# Antibody substitutions against an archaeal lipoate–protein ligase

Target: MRTITHVYKPKDGKMIRVILALDNGKISKVVFAGDFFIDPPEKIKELENTLNGKGIEEALHLIETLLGEKVNLIGCSIEDFKKALHEAYTKSRA

Starting Fv, numbered sequentially along each chain: VH: EVQLVESGGGLVQPGGSLRLSCAASGFSISDGEIHWVRQAPGKGLEWVAYIRLKIDLIDYADSVKGRFTISADTSKNTAYLQMNSLRAEDTAVYYCARNVFPFGSGTVPGFDYWGQGTLVTVSS VL: DIQMTQSPSSLSASVGDRVTITCRASQDVEDMLAWYQQKPGKAPKLLIYSADNLQSGVPSRFSGSGSGTDFTLTISSLQPEDFATYYCQQLSITPFTFGQGTKVEIK

Modelled complex:
């Protein structure tokens, strides 16, 4: 298992910190932190829990699905979350 | 005053077991990370394991995976390192260290408090 | 694992000298780098966190710089109490590896 901390700074938004733990290429734990707002606030924990056990391609798709409707994001976009996770994943494979 | 005190070191035969304790005071071990770092005699520092209780995050160096287990007892504000199947190369001074940054932070940049260390000697 | 390589492995300098120690990571660690001082028989002491932030209580003659893969610890005017071994550590990816250390001796 390998645990990565990565900071993604979007061009026009708040920074996103990702703690990513991988086991055999699948997510065993992920935490998104930063000064962004997400409404409803429980959605971030729901996303984090949903990504457990997923590979990167499925995880990127799930971010779109889970944040794409009935969610208000302030300070970051869905693409920012996807890029933050993908960069953390890429960093783990270097 | 923040303080960490290691205990439980000693002389043990190869293949034996030992449990180290890291008693914390001046802060709650639930509010940060506890790390174990070891230093073999005359050698550099080697990171061993950590625990971040709030998110149940535990990880180990490859050299100790499967043999060492980190745990904590919040009621005693104490972290533990259970060391099984000990080898001569595990001989070292073992330190526990704190890494505390705000809740919700993904990054904690350094170990600001260390214990005095406890010596583990693995020898026949 | 990320390999942290310090340079030099040892040095001798006089009181008042400017001392520079470098640390190179085998891959990008952003600013997730700490510097420690360790004196014989003692636990390490945090000097610098996040590459360039001075820890509380550390003398201002110590400073850090760098990001990504190349980092520097500078002691602007070496004092007799600065005789020690210095370690860098990356905190980006487990295992959170240390450099091999740099021993600073006072002439």
């Amino acid at each position: 298992m390998r645990t990565i901390t990565h900071v993604y700074k979007p061009k026009d938004g708040k920074m996103i910190r990702v703690i990513l733990a991988l086991d055999n290429g699948k997510i065993s734990k992920v935490v998104f932190a930063g000064d962004f707002f997400i409404d409803p606030p429980e959605k971030i924990k729901e996303l984090e829990n949903t990504l457990n056990g997923k590979g990167i391609e499925e995880a990127l798709h799930l971010i779109e699905t889970l944040l794409g409707e009935k969610v208000n994001l302030i300070g970051c976009s869905i693409e920012d979350f996807k890029k933050a996770l993908h960069e953390a994943y890429t960093k783990s494979r270097a | 005053e923040v303080q960490l005190v290691e205990s439980g070191g000693g002389l043990v035969q190869p293949g034996g077991s030992l449990r180290l304790s890291c008693a914390a005071s001046g802060f709650s071990i639930s509010d940060g990370e506890i790390h174990w770092v070891r230093q073999a005699p005359g050698k550099g520092l080697e990171w061993v394991a950590y625990i971040r209780l709030k998110i149940d995050l535990i990880d180990y160096a490859d050299s100790v995976k499967g043999r060492f287990t980190i745990s904590a007892d919040t009621s005693k504000n104490t972290a533990y390192l259970q060391m099984n199947s000990l080898r001569a190369e595990d001989t070292a001074v073992y330190y526990c260290a704190r890494n505390v940054f705000p809740f919700g932070s993904g990054t904690v940049p350094g170990f600001d408090y260390w214990g005095q260390g406890t010596l583990v000697t693995v020898s026949s | 694992d990320i390999q942290m390589t310090q340079s030099p492995s040892s040095l001798s300098a006089s009181v008042g000298d400017r001392v520079t120690i470098t640390c190179r990571a085998s891959q990008d660690v952003e600013d997730m780098l700490a510097w420690y001082q360790q004196k014989p028989g003692k636990a390490p002491k945090l000097l610098i966190y996040s590459a360039d932030n001075l820890q509380s209580g550390v003398p201002s003659r110590f400073s850090g710089s760098g990001s990504g893969t190349d980092f520097t610890l500078t002691i602007s005017s070496l004092q007799p109490e600065d005789f020690a071994t210095y370690y860098c550590q990356q905190l980006s990816i487990t295992p959170f590896t240390f450099g091999q250390g740099t021993k600073v001796e006072i002439k």

All structures and binding outcomes here are predicted, not measured.

## Mutant 1

Heavy Thr107 (CDR-H3) grazes target Thr5 and Arg17. Does T107L give stronger, weaker or unchanged binding?

Result: Much weaker predicted binding. No reliable pose emerges, leaving the cause unclear.

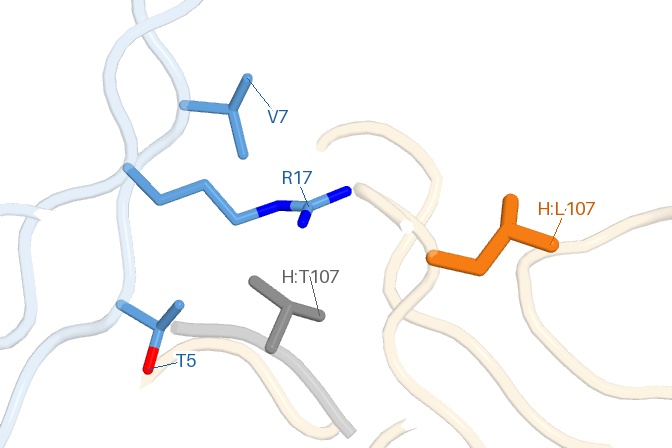
Heavy T107L overlaid on the earlier pose near target Thr5, Val7 and Arg17, with the old side chain gray, the new orange and the target blue. Dashes in these pictures mark polar contacts in a single prediction; the text goes by what most predictions agree on, which may be fewer bonds.

## Mutant 2

Heavy Gly106 brushes target Thr5, Arg17, Ile19 and Ala33. Could G106R weaken the interaction?

Result: Yes, sharply, the model predicts. The pose becomes uncertain, perhaps because Arg17 repels another positive charge.

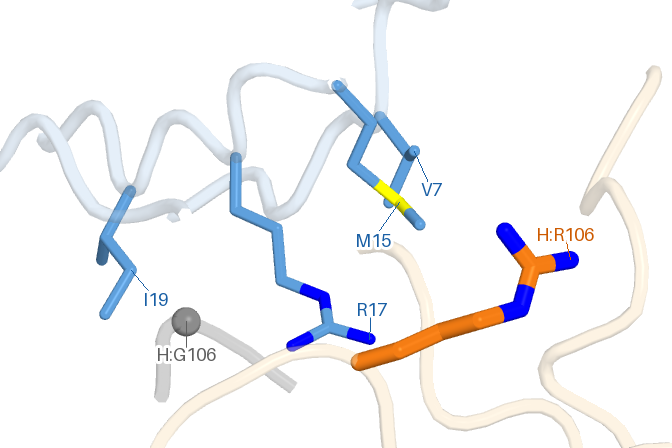
Heavy G106R overlaid on the earlier pose near target Met15, Arg17 and Ile19.

## Mutant 3

Heavy Phe103 (CDR-H3) has no steady contact; light Ile93 (CDR-L3) packs against target Arg2, Ile4 and Lys91. Do heavy F103L and light I93L help, hinder or neither?

Result: A large predicted hindrance. Without a dependable pose, neither substitution can be singled out.

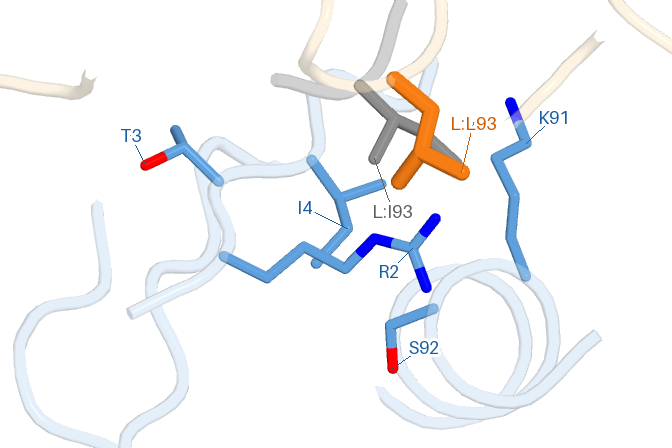
Light I93L near target Arg2, Ile4 and Lys91.

## Mutant 4

Heavy Gly106 lies near target Arg17. Light Glu30 (CDR-L1) hydrogen-bonds to target His6 and the Val7 backbone, and salt-bridges Lys91. Do heavy G106P and light E30Q tighten or loosen the modelled complex?

Result: Neither, so the starting sequence remains the working design. Pro106 grazes Arg17, Gln30 keeps only the Val7 bond, and light Thr94 gains packing on target Thr3. The salt bridge may be dispensable.

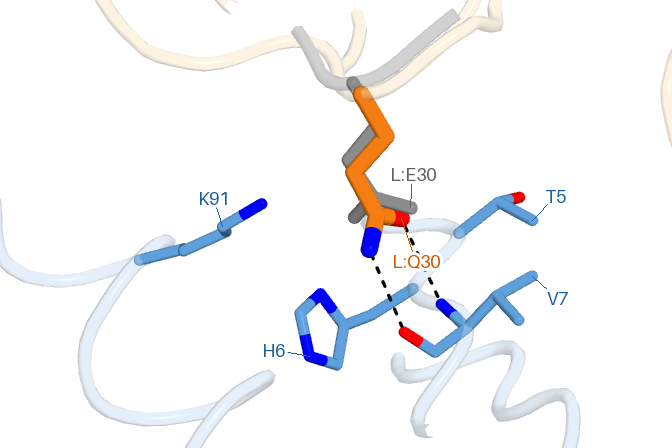
Light E30Q near target His6, Val7 and Lys91.

## Mutant 5

Heavy Phe103 makes no lasting contact, and Thr107 skims target Thr5 and Arg17. With only F103L and T107L, would binding remain the same?

Result: No, predicted binding increases, and both enter the working design. The backbones of both leucines and heavy Ser105 hydrogen-bond to Arg17, while heavy Phe101 packs against it. Each substitution fared badly before, so together they may reshape the loop around this arginine.

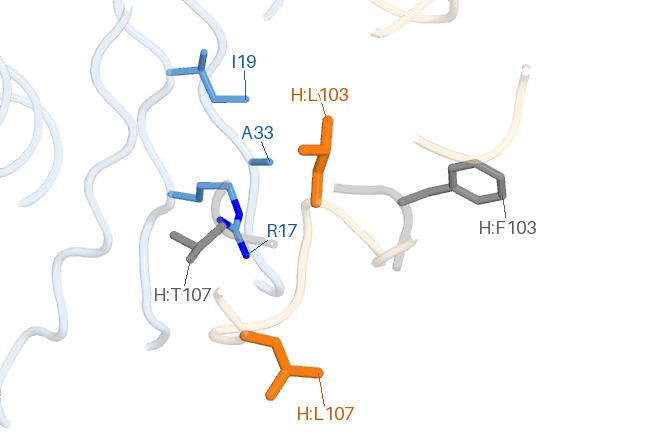
Heavy F103L and T107L near target Arg17, Ile19 and Ala33, with the old binder overlaid on the new pose.

## Mutant 6

Heavy Tyr50 (CDR-H2) just reaches target Thr3. True or false: Y50G weakens binding?

Result: False; predicted binding strengthens, and Y50G joins the working design. Gly50 makes no steady contact, but heavy Ile55 and Phe101 now pack on target Ile19, and heavy Leu57 shifts from Thr3 to Lys29. Removing the ring probably lets these neighbours settle against the target's strands.

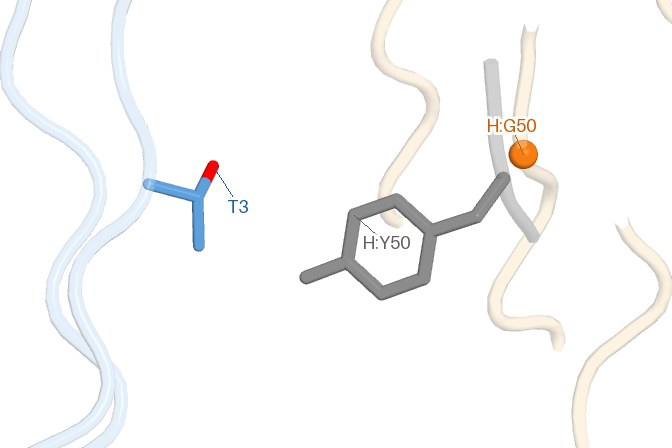
Heavy Y50G near target Thr3.

## Mutant 7

Heavy Ser105 bonds through its backbone to target Arg17; light Asp28 (CDR-L1) grazes target Lys91. Is binding stronger, weaker or unchanged with heavy S105G and light D28S?

Result: Much weaker, by prediction. Gly105 only brushes Arg17, Gly34 and Asp35, though heavy Gly106 bonds to Arg17 instead. Ser28 loses contact, and light Glu30 loses His6 packing and its Val7 bond. A floppier loop or the lost charge could be responsible.

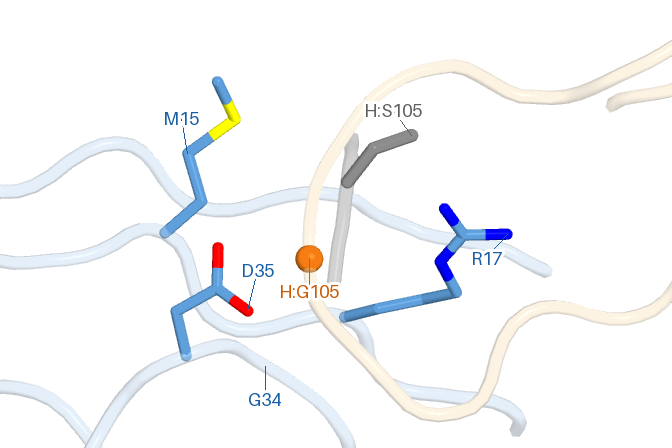
Heavy S105G near target Arg17, Gly34 and Asp35.

## Mutant 8

Heavy Gly106 now skims target Val7, Met15 and Arg17. Could G106E weaken the interaction?

Result: Unlikely; predicted binding stays similar, and the substitution is not kept. Glu106 bonds to Arg17 through its backbone, without a salt bridge. A side chain evidently fits, suggesting that arginine's earlier problem was charge, although the surrounding design has changed.

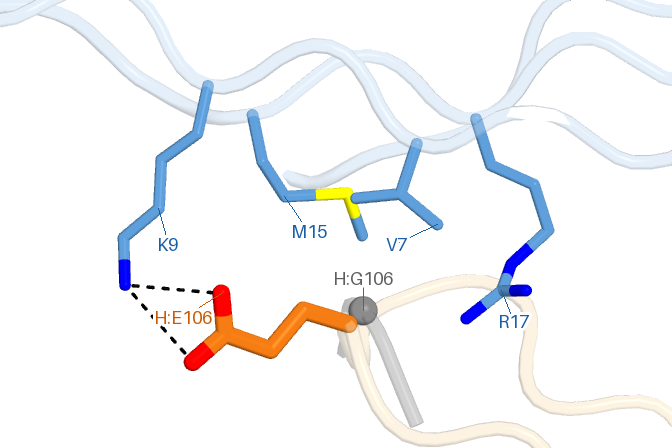
Heavy G106E near target Val7, Met15 and Arg17.

## Mutant 9

Light Glu30 engages target His6, Val7 and Lys91; light Met32 packs along Thr5, His6 and Val7. What is the verdict on E30A with M32F: help, hindrance or neither?

Result: A severe predicted hindrance, with no trustworthy pose. Alanine's side chain cannot hydrogen-bond, and a rigid phenyl ring may fit worse than flexible methionine; either could matter.

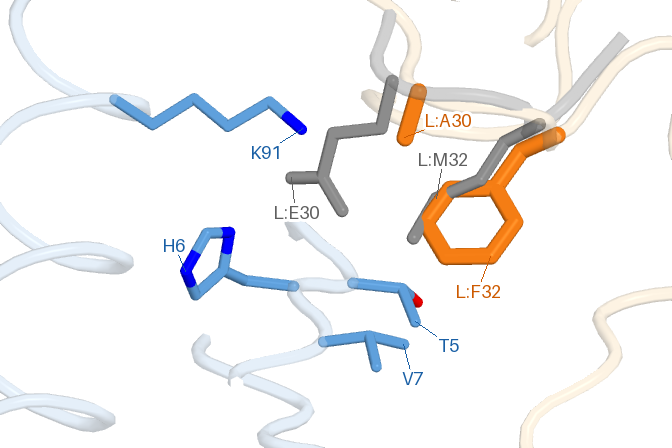
Light E30A and M32F near target Thr5, His6, Val7 and Lys91.

## Mutant 10

Light Glu30 and Met32 again cover target Thr5 through Val7, with Glu30 reaching Lys91. Do E30Y and M32L tighten or loosen the modelled complex?

Result: They loosen it greatly. Tyr30 bonds to His6 and Lys91 and packs on both and Val7, but Leu32 packs only on Thr5, and heavy Ser105 loses its Arg17 bond. Tyrosine's extra packing apparently cannot compensate, though neither substitution is isolated.

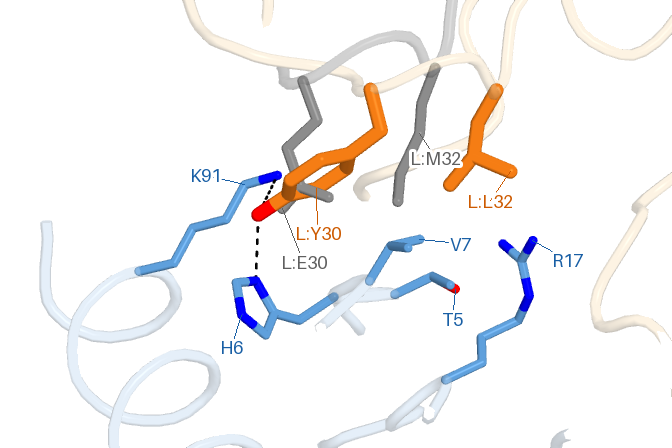
Light E30Y and M32L near target Thr5, His6, Val7 and Lys91.

## Mutant 11

Heavy Asp56 (CDR-H2) brushes target Lys29. If D56E were the only difference, would binding remain the same?

Result: Yes, roughly, in the prediction, so Asp56 stays. Glu56 also just brushes Lys29; the longer acid gains no salt bridge.

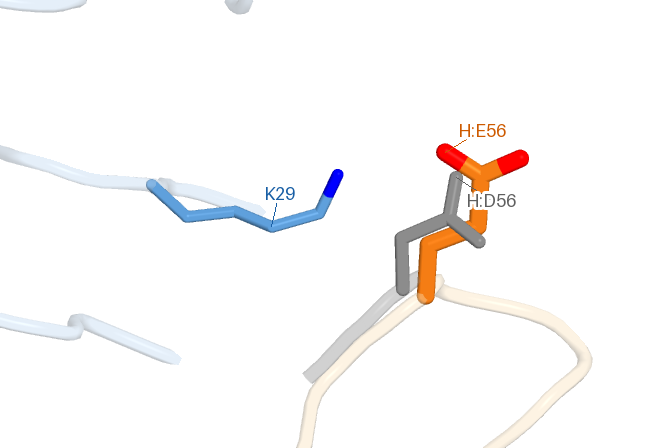
Heavy D56E near target Lys29.

## Mutant 12

In CDR-H2, heavy Ile55 packs against target Ile19 and Val31, and heavy Asp59 hydrogen-bonds to Thr3. True or false: I55V with D59N weakens binding?

Result: True, the model predicts. Asn59 keeps the Thr3 bond. Val55 retains Val31 and bonds to Lys29 through its backbone but loses Ile19, while heavy Ser105 loses its Arg17 bond. Valine's shorter reach is a plausible, unisolated cause.

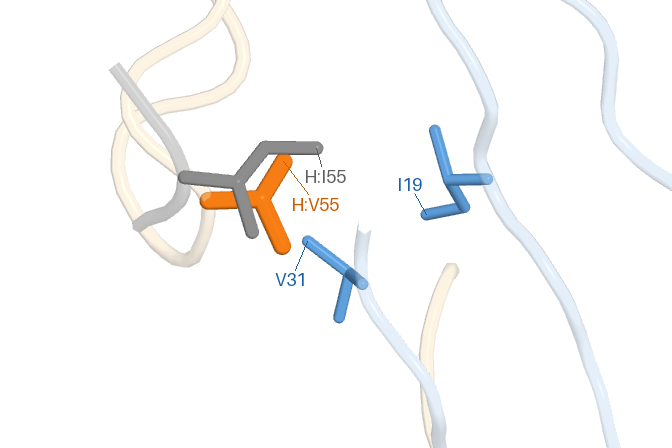
Heavy I55V near target Ile19 and Val31.

## Mutant 13

Light Glu30 contacts target His6, Val7 and Lys91; light Ile93 packs on Ile4 and Lys91. Do E30Q and I93L make binding stronger, weaker or unchanged?

Result: Stronger predicted binding; both enter the working design. Gln30 packs on Val7 and bonds to its backbone, and Leu93 packs on Arg2 and Ile4, both releasing Lys91. Heavy Ser105 now packs on target Met15 and bonds to Asp35, while heavy Gly106 replaces Ser105 and Leu107 in bonding to Arg17. Neither substitution helped in earlier pairings, so the benefit probably depends on context.

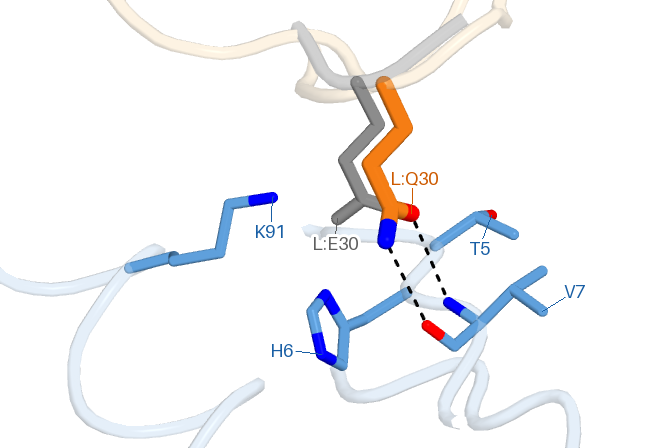
Light E30Q near target His6, Val7 and Lys91.

## Mutant 14

Heavy Gly50 has no steady target contact. Could G50Y weaken the interaction?

Result: Yes, predicted binding drops steeply. Tyr50 hydrogen-bonds to target Thr3, but heavy Asp59 moves from Thr3 to Met1, Ile55 loses its backbone bond to Lys29, and Ser105 leaves Met15. As mutant 6 suggests, the ring seems to obstruct its neighbours.

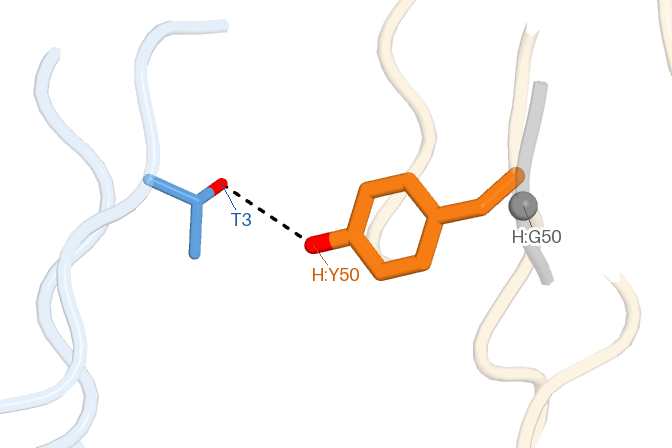
Heavy G50Y near target Thr3.

## Mutant 15

In CDR-H3, heavy Val100 lacks steady contact and Val108 grazes target Arg17. Do V100D and V108F help, hinder or neither?

Result: Neither, by prediction, and they are not kept. Asp100 stays unengaged, Phe108 packs on target Val7 and Arg17, and heavy Leu107 replaces Gly106 in bonding to Arg17. Heavy Ser105 loses Met15 and Asp35, so gains and losses may cancel.

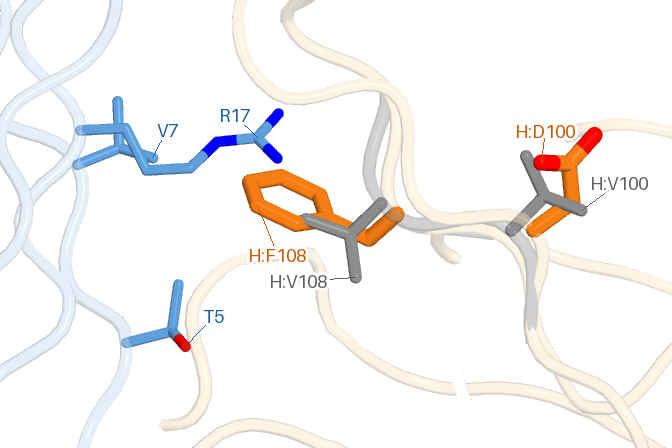
Heavy V100D and V108F near target Thr5, Val7 and Arg17.

## Mutant 16

Heavy Ile55 packs on target Ile19 and Val31, and its backbone bonds to Lys29. Does I55P tighten or loosen the modelled complex?

Result: It loosens it greatly. Pro55 keeps only Val31. Heavy Asp56 picks up Lys29 and Leu103 reaches Arg17 and Ile19, but Ser105 and Gly106 lose their contacts. Like valine, proline misses Ile19, and its ring probably constrains the backbone too.

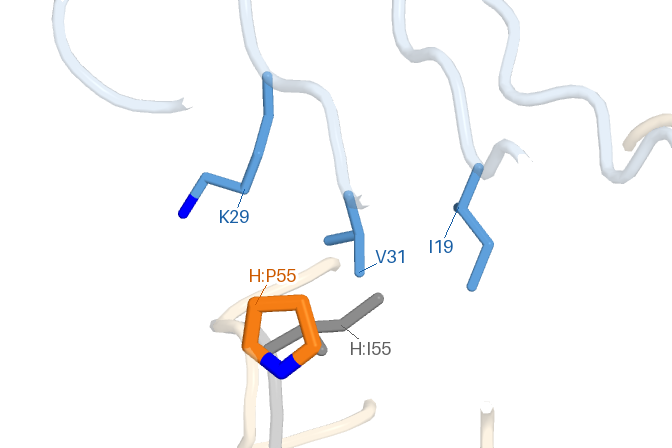
Heavy I55P near target Ile19, Lys29 and Val31.

## What this target wants

Mutant 13 is the best design, with far stronger predicted binding than the start. It carries heavy Y50G, F103L and T107L and light E30Q and I93L.

Final sequence: VH: EVQLVESGGGLVQPGGSLRLSCAASGFSISDGEIHWVRQAPGKGLEWVAGIRLKIDLIDYADSVKGRFTISADTSKNTAYLQMNSLRAEDTAVYYCARNVFPLGSGLVPGFDYWGQGTLVTVSS VL: DIQMTQSPSSLSASVGDRVTITCRASQDVQDMLAWYQQKPGKAPKLLIYSADNLQSGVPSRFSGSGSGTDFTLTISSLQPEDFATYYCQQLSLTPFTFGQGTKVEIK

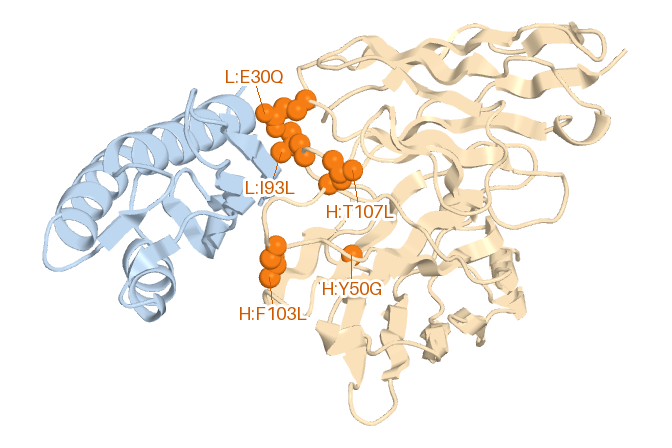
The final complex, target pale blue and binder pale orange, with substituted side chains as orange spheres.

The predictions favor backbone hydrogen bonds along the target's strands, backed by hydrophobic packing. Light Ser92 and Thr94 pair with the backbone of target Thr5 and Thr3, beside Leu93 on Arg2 and Ile4. Polar light Gln30 holds target Val7, flexible Met32 covers Thr5, and acidic Asp28 salt-bridges Lys91.

On the heavy chain, the predictions favor isoleucine at 55 to span target Ile19 and Val31, hydrophobic Phe101 on Ile19 and Leu57 on Thr3 and Lys29, a hydrogen-bonding side chain at 59 for Thr3, and room at 50. In CDR-H3 they favor the paired leucines at 103 and 107, the Gly104 and Gly106 backbones bonding to target Arg17, and small, polar Ser105 reaching Met15 and Asp35.

They disfavor tyrosine at heavy 50, proline at 55, arginine at 106, and either tested joint replacement of light 30 and 32. An added contact does not ensure better predicted binding when its neighbours lose theirs.